User: Which surface does this minibinder cover on its target, a bacterial WhiA LAGLIDADG-like domain-containing protein?

Target: MGKRGQTPQGKVDIRWSANFAYAIGLLVTDGNLSSDGRHIIFVSKDMEQINNFLKCLKIDVKIGKTISGYDGNFSHRVQLGDVIFYKFLESIGIKAKKSRTIGNILVDKKYFFDYLRGCFDGDGCFYSYWDPRWRSSHMFYLEFTSASFDHIIWLQDEIKKYAKVNGHISGRKKKDFFQLKYAKKEAMEIIKKMYYNKKVVCLSRKKIKIEKALKIEEKQQKQY

Starting binder: MKELLEDMKDLTPEERKEFIEILKEILSNPENWEDLDENELESMLMNILDQYKKYVKERKKKQQ

Computed backbone of the complex, before any changes:
Amino acid sequence: MGKRGQTPQGKVDIRWSANFAYAIGLLVTDGNLSSDGRHIIFVSKDMEQINNFLKCLKIDVKIGKTISGYDGNFSHRVQLGDVIFYKFLESIGIKAKKSRTIGNILVDKKYFFDYLRGCFDGDGCFYSYWDPRWRSSHMFYLEFTSASFDHIIWLQDEIKKYAKVNGHISGRKKKDFFQLKYAKKEAMEIIKKMYYNKKVVCLSRKKIKIEKALKIEEKQQKQY
Amino acid sequence: MKELLEDMKDLTPEERKEFIEILKEILSNPENWEDLDENELESMLMNILDQYKKYVKERKKKQQ
């Protein structure tokens, strides 16, 4: 029997893997570390994303609800108490109340594109359309979003290092909203690395949309 | 949405009309946007405007 009534233990197996890196990406975008040094909170409107988060960290915690403050919609919320994991997250650059100042994340480079896939599923965006100005032009874009300029610059630099694509960063007049955009050819290189096999953990609705666009592009490029 | 309208102020009335027609055609296919949440849709709309502004800028350079 314990002296304190609760012994602090790591619930999360802190070991780099594809799924662990993906969960870190989700935490960077949609996670929150409580100021108590113990609790990690993850919120998503998408139940699949909650289930992926839990699966990737190999944890089983209650799924609750929280309500958006001004539109009345609810989101799913999980809370994990794990002091060891909390301190690990701090050690790699994820801290309480630092969303605007988060910078580099110390991710095992072997799993960078799994981490990136988590960032994409959290705050990223993919869309496609036919541009009426160029009838044969199927356009599509892959975007990453962050409240932190340092983090978005770091993503751009790492993606350039591993995928050899440049991207373009833009901001809004309202501060704390930065986007990193990749168009068609550059986007395809990143997509290939994020979805390197059919079994990677991901948000299905985003993957399906990407797959539709890639099929259209493959048809157009198979000319011989 | 308010930011999109602000950024359209840089366009002439003729350019604004042309942009709206392009936007209507793109949005006439629900598959392009129906599964996007509000933030994602705003990002798409802002990007379409940015691409249109680049197109207009290049067109004006060729007229020199």

Model: It covers strands bearing Tyr127 and Tyr129, bordered by lysines and arginines. Binder helix 3 crosses the strands, helix 2 meets the loop at Pro132, and helix 1 reaches Arg172. Residues numbered up to 64 here are the binder's, and higher ones the target's. Every structure and outcome comes from computational prediction, with nothing measured in a laboratory.

User: With the start as the reference, what about histidine in place of Ile48 and methionine in place of Tyr52?

Model: In helix 3, Ile48 rests on Tyr129 and Tyr52 grazes Arg133. The prediction is essentially unchanged, so neither mutation is kept. His48 has no lasting contact, but new contacts elsewhere, including Leu36 against Tyr127, may compensate.

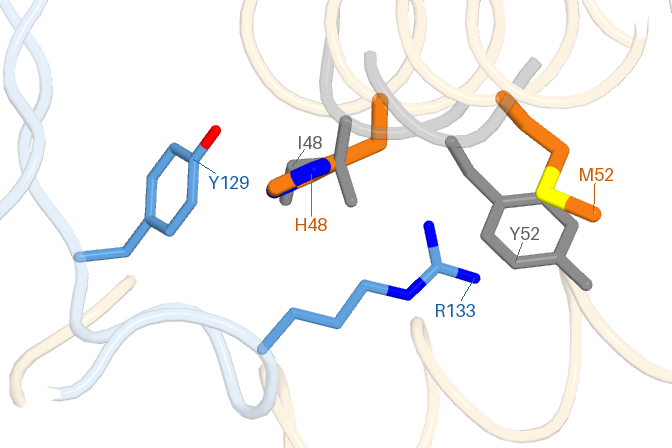
Histidine in place of Ile48 and methionine in place of Tyr52 near Tyr129 and Arg133, with old side chains gray, new ones orange and target residues blue. Each close-up shows one of several predicted models, with close polar atoms joined by dashes; the discussion ignores those that don't recur across predictions.

User: And tyrosine in place of Glu25, leucine in place of Met44 and tyrosine in place of Asn47?

Model: Glu25 touches Pro132, Met44 lies across Tyr127 and Tyr129, and Asn47 hydrogen-bonds to Tyr127. By the model, this design is far less likely to bind. It has no reliable placement, so contacts cannot explain why.

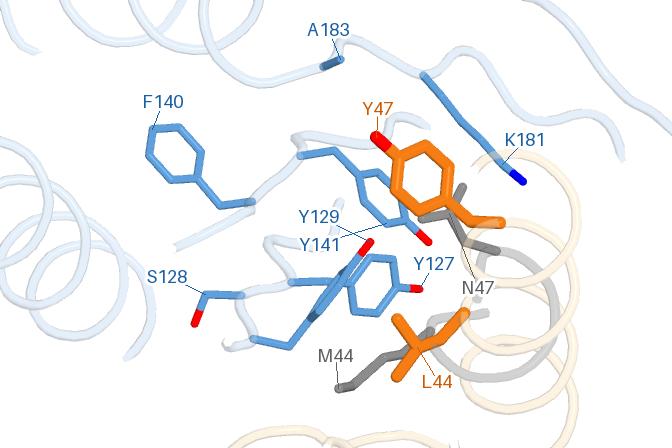
Tyrosine in place of Asn47 and leucine in place of Met44, near Tyr127 and Tyr129.

User: What about glutamine in place of both Glu3 and Asn32, with arginine in place of Asn47?

Model: Glu3 pairs with Arg172, Asn32 touches Tyr129, and Asn47 meets Tyr127 and Tyr141. The design comes out level in the prediction, and the reference stays. Arg47 gains a salt bridge to Glu143 but sits near positive Lys181, which loses its bridge to Asp50; these effects may cancel.

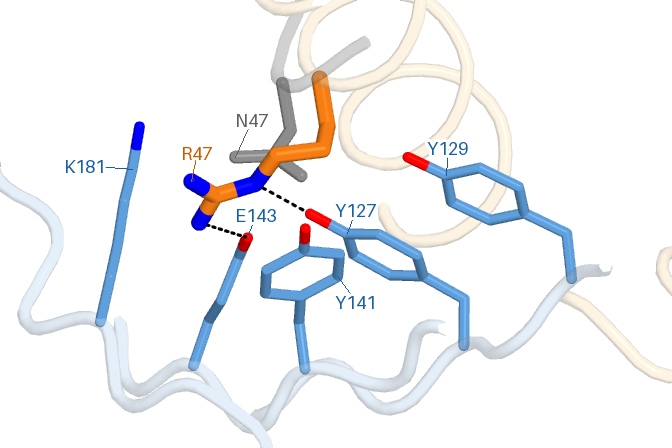
Arginine in place of Asn47, near Glu143 and Lys181.

User: Arginine in place of Ile26 and glutamate in place of Asp50?

Model: Ile26, in helix 2, sits against Tyr129 and Pro132, while Asp50 pairs with Lys181. The mutations are predicted to destabilize the complex. Glu50 keeps the salt bridge, but Arg26 and Ile22 both lose Pro132, suggesting poorer nonpolar packing.

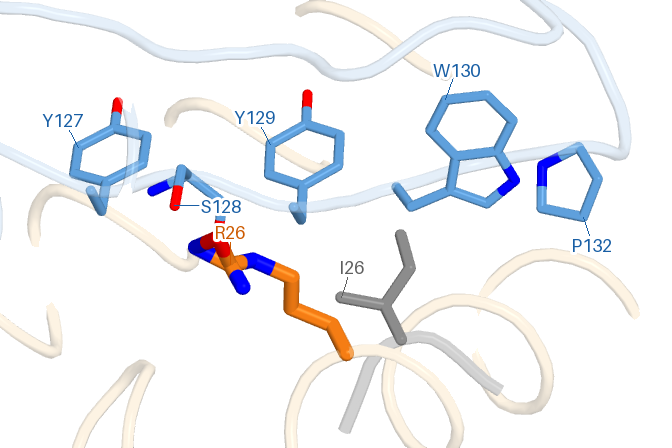
Arginine in place of Ile26, near Tyr129 and Pro132.

User: How about lysine in place of Ile26 and valine in place of Leu36?

Model: Ile26 covers Tyr129 and Pro132, and loop residue Leu36 brushes Phe126, Tyr127 and Lys209. A much weaker binder is expected. No dependable arrangement emerges, though a charge on that nonpolar patch is a plausible cost.

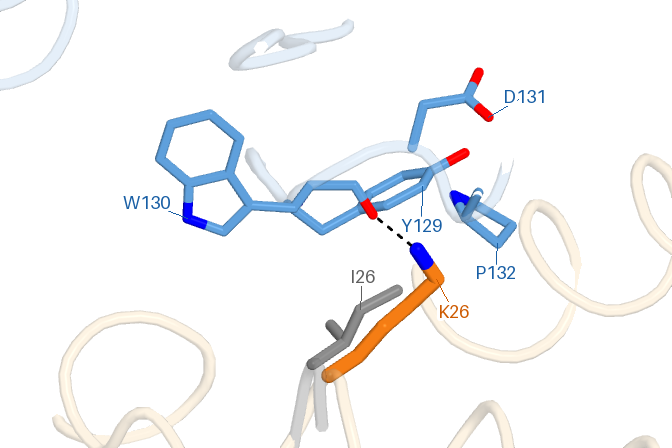
Lysine in place of Ile26, near Tyr129 and Pro132.

User: Tryptophan in place of Met44 and alanine in place of Met46?

Model: Met44 spans Tyr127 and Tyr129, and Met46 leans on Arg172. This design comes out behind in the prediction. Trp44 still meets both tyrosines, but Ala46 hardly reaches Arg172 and Asn47 loses its bond to Tyr127. Either added bulk or lost packing could be responsible.

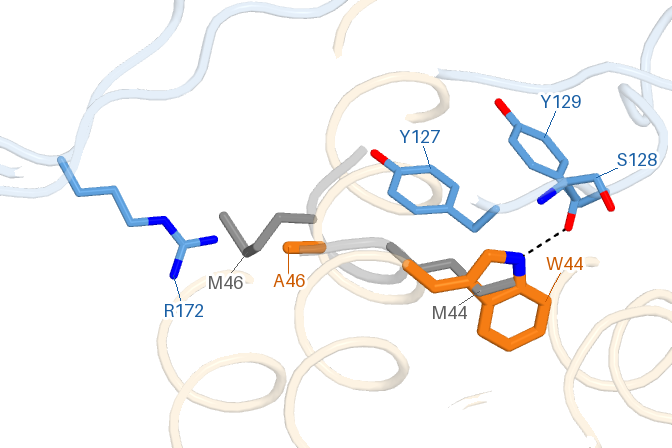
Tryptophan in place of Met44 and alanine in place of Met46, near Tyr127, Tyr129 and Arg172.

User: What of threonine in place of Ile22 and aspartate in place of Glu31?

Model: Ile22 contacts Pro132 and Arg133, while Glu31, in the loop, has no regular partner. Predicted binding is about the same, and neither is kept. Thr22 retains only Pro132, a loss perhaps offset by Asp37 pairing with Arg205.

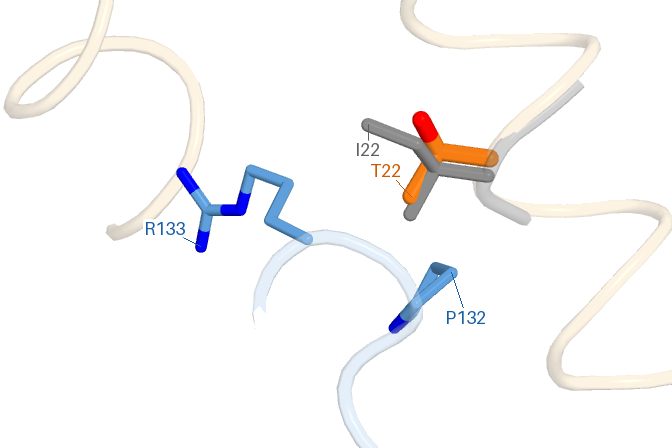
Threonine in place of Ile22, near Pro132 and Arg133.

User: Leucine in place of Ser43, tyrosine in place of Met44 and isoleucine in place of Gln51?

Model: Along helix 3, Ser43 hydrogen-bonds to Glu143 and Gln179, Met44 covers the tyrosines, and Gln51 skims Arg133 and Tyr141. The design falls far behind in the prediction. Leucine cannot make serine's side-chain hydrogen bonds, but without a trustworthy structure the cause stays open.

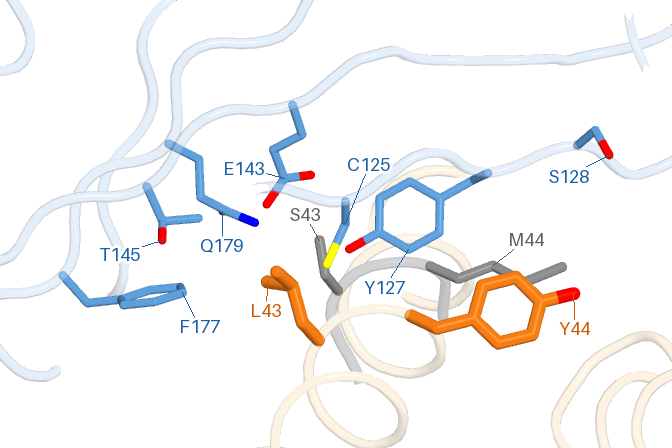
Leucine in place of Ser43 and tyrosine in place of Met44, near Tyr127, Glu143 and Gln179.

User: And leucine in place of Met46 with tryptophan in place of Tyr55?

Model: Met46 lies against Arg172, and Tyr55 against Arg133. Together the mutations are predicted to stabilize the complex, and this becomes the reference. Leu46 holds Arg172, Trp55 reaches Trp134 as well as Arg133, and Glu40 gains a bridge to Lys209. The larger ring may bury more surface, although neither mutation is tested alone.

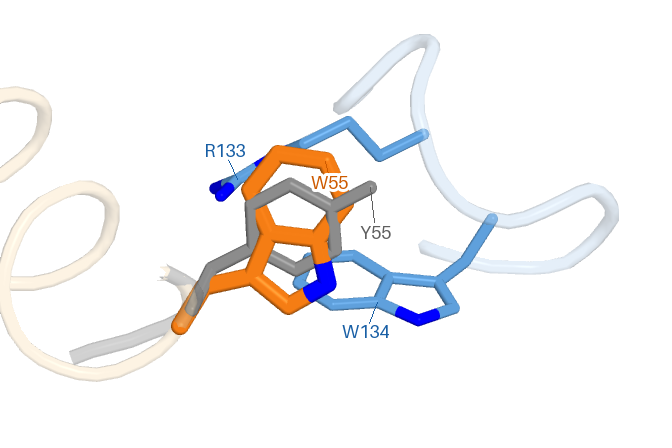
Tryptophan in place of Tyr55, near Arg133 and Trp134.

User: What about tryptophan in place of both Asp7 and Met44, with tyrosine in place of Ile22?

Model: Asp7, in helix 1, pairs with Arg172, Met44 meets the tyrosines, and Ile22 touches Pro132 and Arg133. The model makes this design less likely to bind. Tyr22 adds hydrogen bonds to Asp131 and Arg133, and Trp44 to the Ser128 backbone. However, Arg172 loses its bridges to positions 7 and 50, and Trp55 leaves Trp134, which may outweigh those gains.

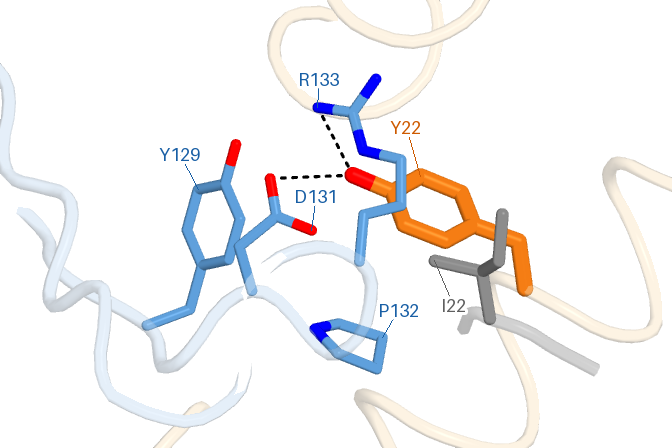
Tyrosine in place of Ile22, near Asp131, Pro132 and Arg133.

User: Glutamate in place of Asp7 and arginine in place of Ser43?

Model: Asp7 bridges to Arg172, and Ser43 hydrogen-bonds to Gln179. This design is expected to be a stronger binder and becomes the reference. Glu7 lies along Arg172 and Lys173, bonding to the latter's backbone, while Arg43 bonds to Thr145 and the Asp123 backbone. Both longer side chains reach new partners, so either may contribute.

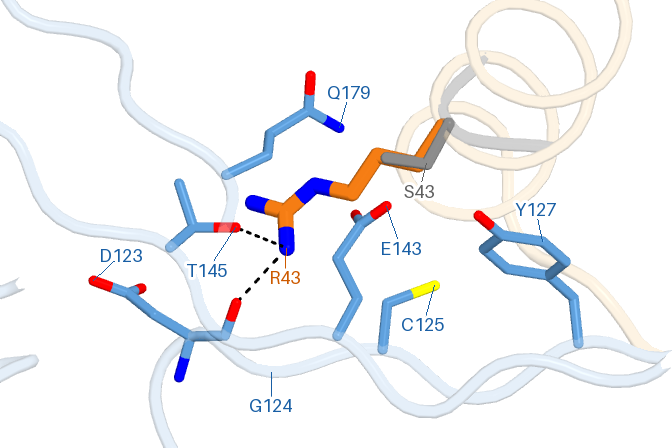
Arginine in place of Ser43, near Asp123, Cys125 and Thr145.

User: Aspartate in place of Asn29 and alanine in place of Glu34?

Model: In the loop, Asn29 only grazes Trp130, and Glu34 has no stable contact. The prediction hardly moves, so the reference stands. Neither new residue engages the target, which probably explains the tolerance.

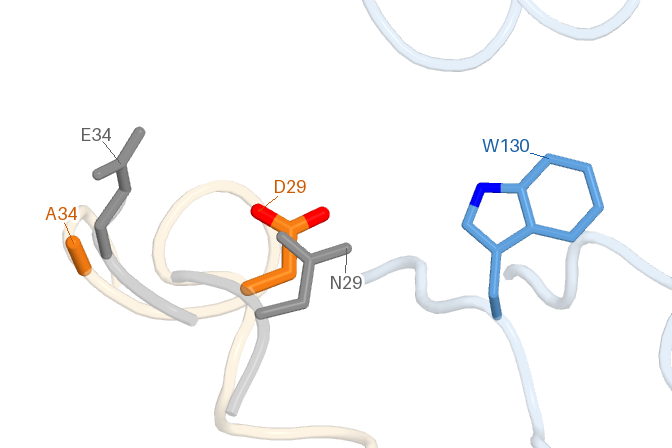
Aspartate in place of Asn29 and alanine in place of Glu34, with Trp130.

User: How about serine in place of Glu40 and threonine in place of Asp50?

Model: Glu40 forms salt bridges with Arg205 and Lys209, and Asp50 with Arg172 and Lys181. The mutations are predicted to destabilize the complex greatly. Ser40 touches only Cys125, Thr50 disengages, and the binder shifts, losing helix 1's hydrogen bonds to Lys173. The acids together probably anchor helix 3 between positive patches.

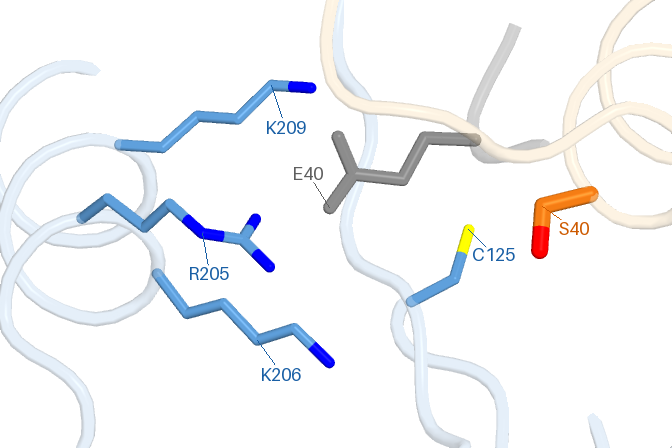
Serine in place of Glu40, near Cys125, Arg205 and Lys209.

User: Tyrosine in place of Glu7 and threonine in place of Ile22?

Model: Glu7 contacts Arg172 and Lys173, and Ile22 rests on Arg133. A weaker binder is expected. Thr22 touches Pro132, Tyr7 keeps only Arg172, and Lys173 loses its bonds to Glu6 and Asp10. Since Thr22 is tolerated in an earlier design, Tyr7 is the likelier cause.

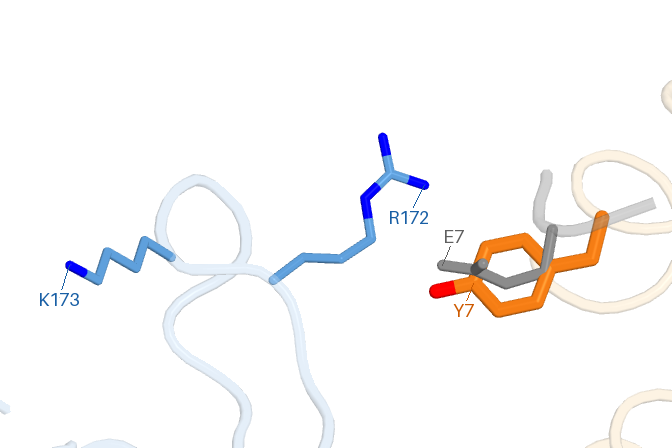
Tyrosine in place of Glu7, near Arg172 and Lys173.

User: And valine in place of Asn29 with glutamate in place of Asp35?

Model: Asn29 brushes Trp130, while Asp35 pairs with Lys212 and bonds through its backbone to Lys209. By the model, binding is about equally likely, and neither is kept. Val29 merely skims Pro132, and Glu35 preserves the aspartate's interactions, so either acid seems to serve.

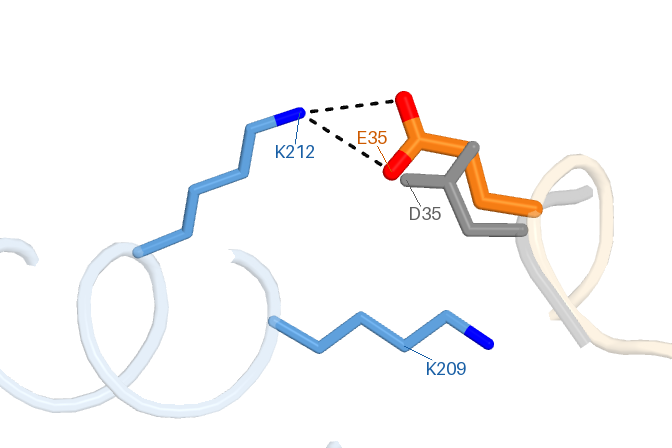
Glutamate in place of Asp35, near Lys209 and Lys212.

User: Arginine in place of Lys24, aspartate in place of Asn29 and alanine in place of Asn32?

Model: Lys24 has no persistent contact, Asn29 grazes Trp130, and Asn32 touches Tyr129 and bonds to the Trp130 backbone. The design comes out ahead in the prediction and becomes the reference. The new residues touch the target faintly or not at all. Elsewhere, Glu31 takes over Lys212 from Asp35, and Asn47 regains its bond to Tyr127. The loop may settle differently, but the contacts offer no clear explanation.

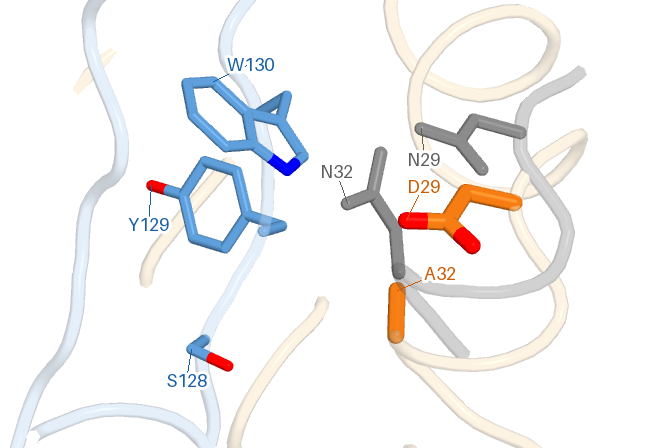
Alanine in place of Asn32 and aspartate in place of Asn29, near Tyr129 and Trp130.

User: What about tyrosine in place of Glu6, phenylalanine in place of Ile26 and valine in place of Gln51?

Model: Glu6 lies against Lys173 and Lys174, Ile26 covers Tyr129 and Pro132, and Gln51 brushes Arg133, Tyr141 and Lys181. This design is much less likely to bind, by the model. Tyr6 loses Lys173, Phe26 and Glu25 lose Pro132, and Val51 stays marginal. A looser hold on both target loops is a possible reason.

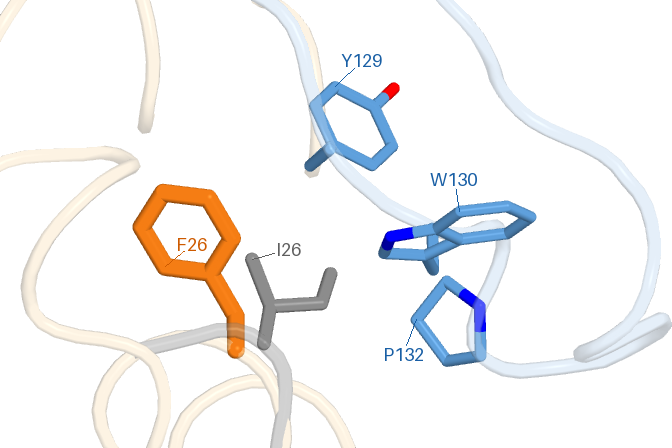
Phenylalanine in place of Ile26, near Tyr129 and Pro132.

User: Which design is best overall?

Model: The one carrying Glu7, Arg24, Asp29, Ala32, Arg43, Leu46 and Trp55, which comes out far ahead of the start and has a confidently predicted interface.

Final binder: MKELLEEMKDLTPEERKEFIEILREILSDPEAWEDLDENELERMLLNILDQYKKWVKERKKKQQ

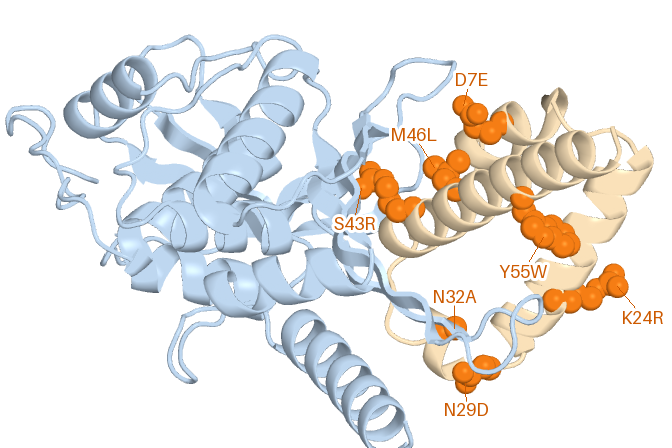
The final complex, with the target pale blue, the binder pale orange and side chains that differ from the start as orange spheres.

User: What does this target want from a binder?

Model: The predictions favor a nonpolar center with acids around it. Binder Ile26, Met44 and Ile48 cover the patch formed by Tyr127, Tyr129 and Pro132, while Glu40 pairs with Arg205, and Asp50 with Arg172 and Lys181. They also favor side chains that reach further partners: Glu7 toward Lys173, Arg43 toward Asp123, and Trp55 toward Trp134, with nonpolar Leu46 against Arg172. Loop positions 29, 34 and 35 appear more forgiving.

Because the mutations come in groups, individual effects remain inferences. The predictions nevertheless argue against positive or aromatic residues at position 26, aromatics at 7 or 44, and removing the acids at 40 and 50 together.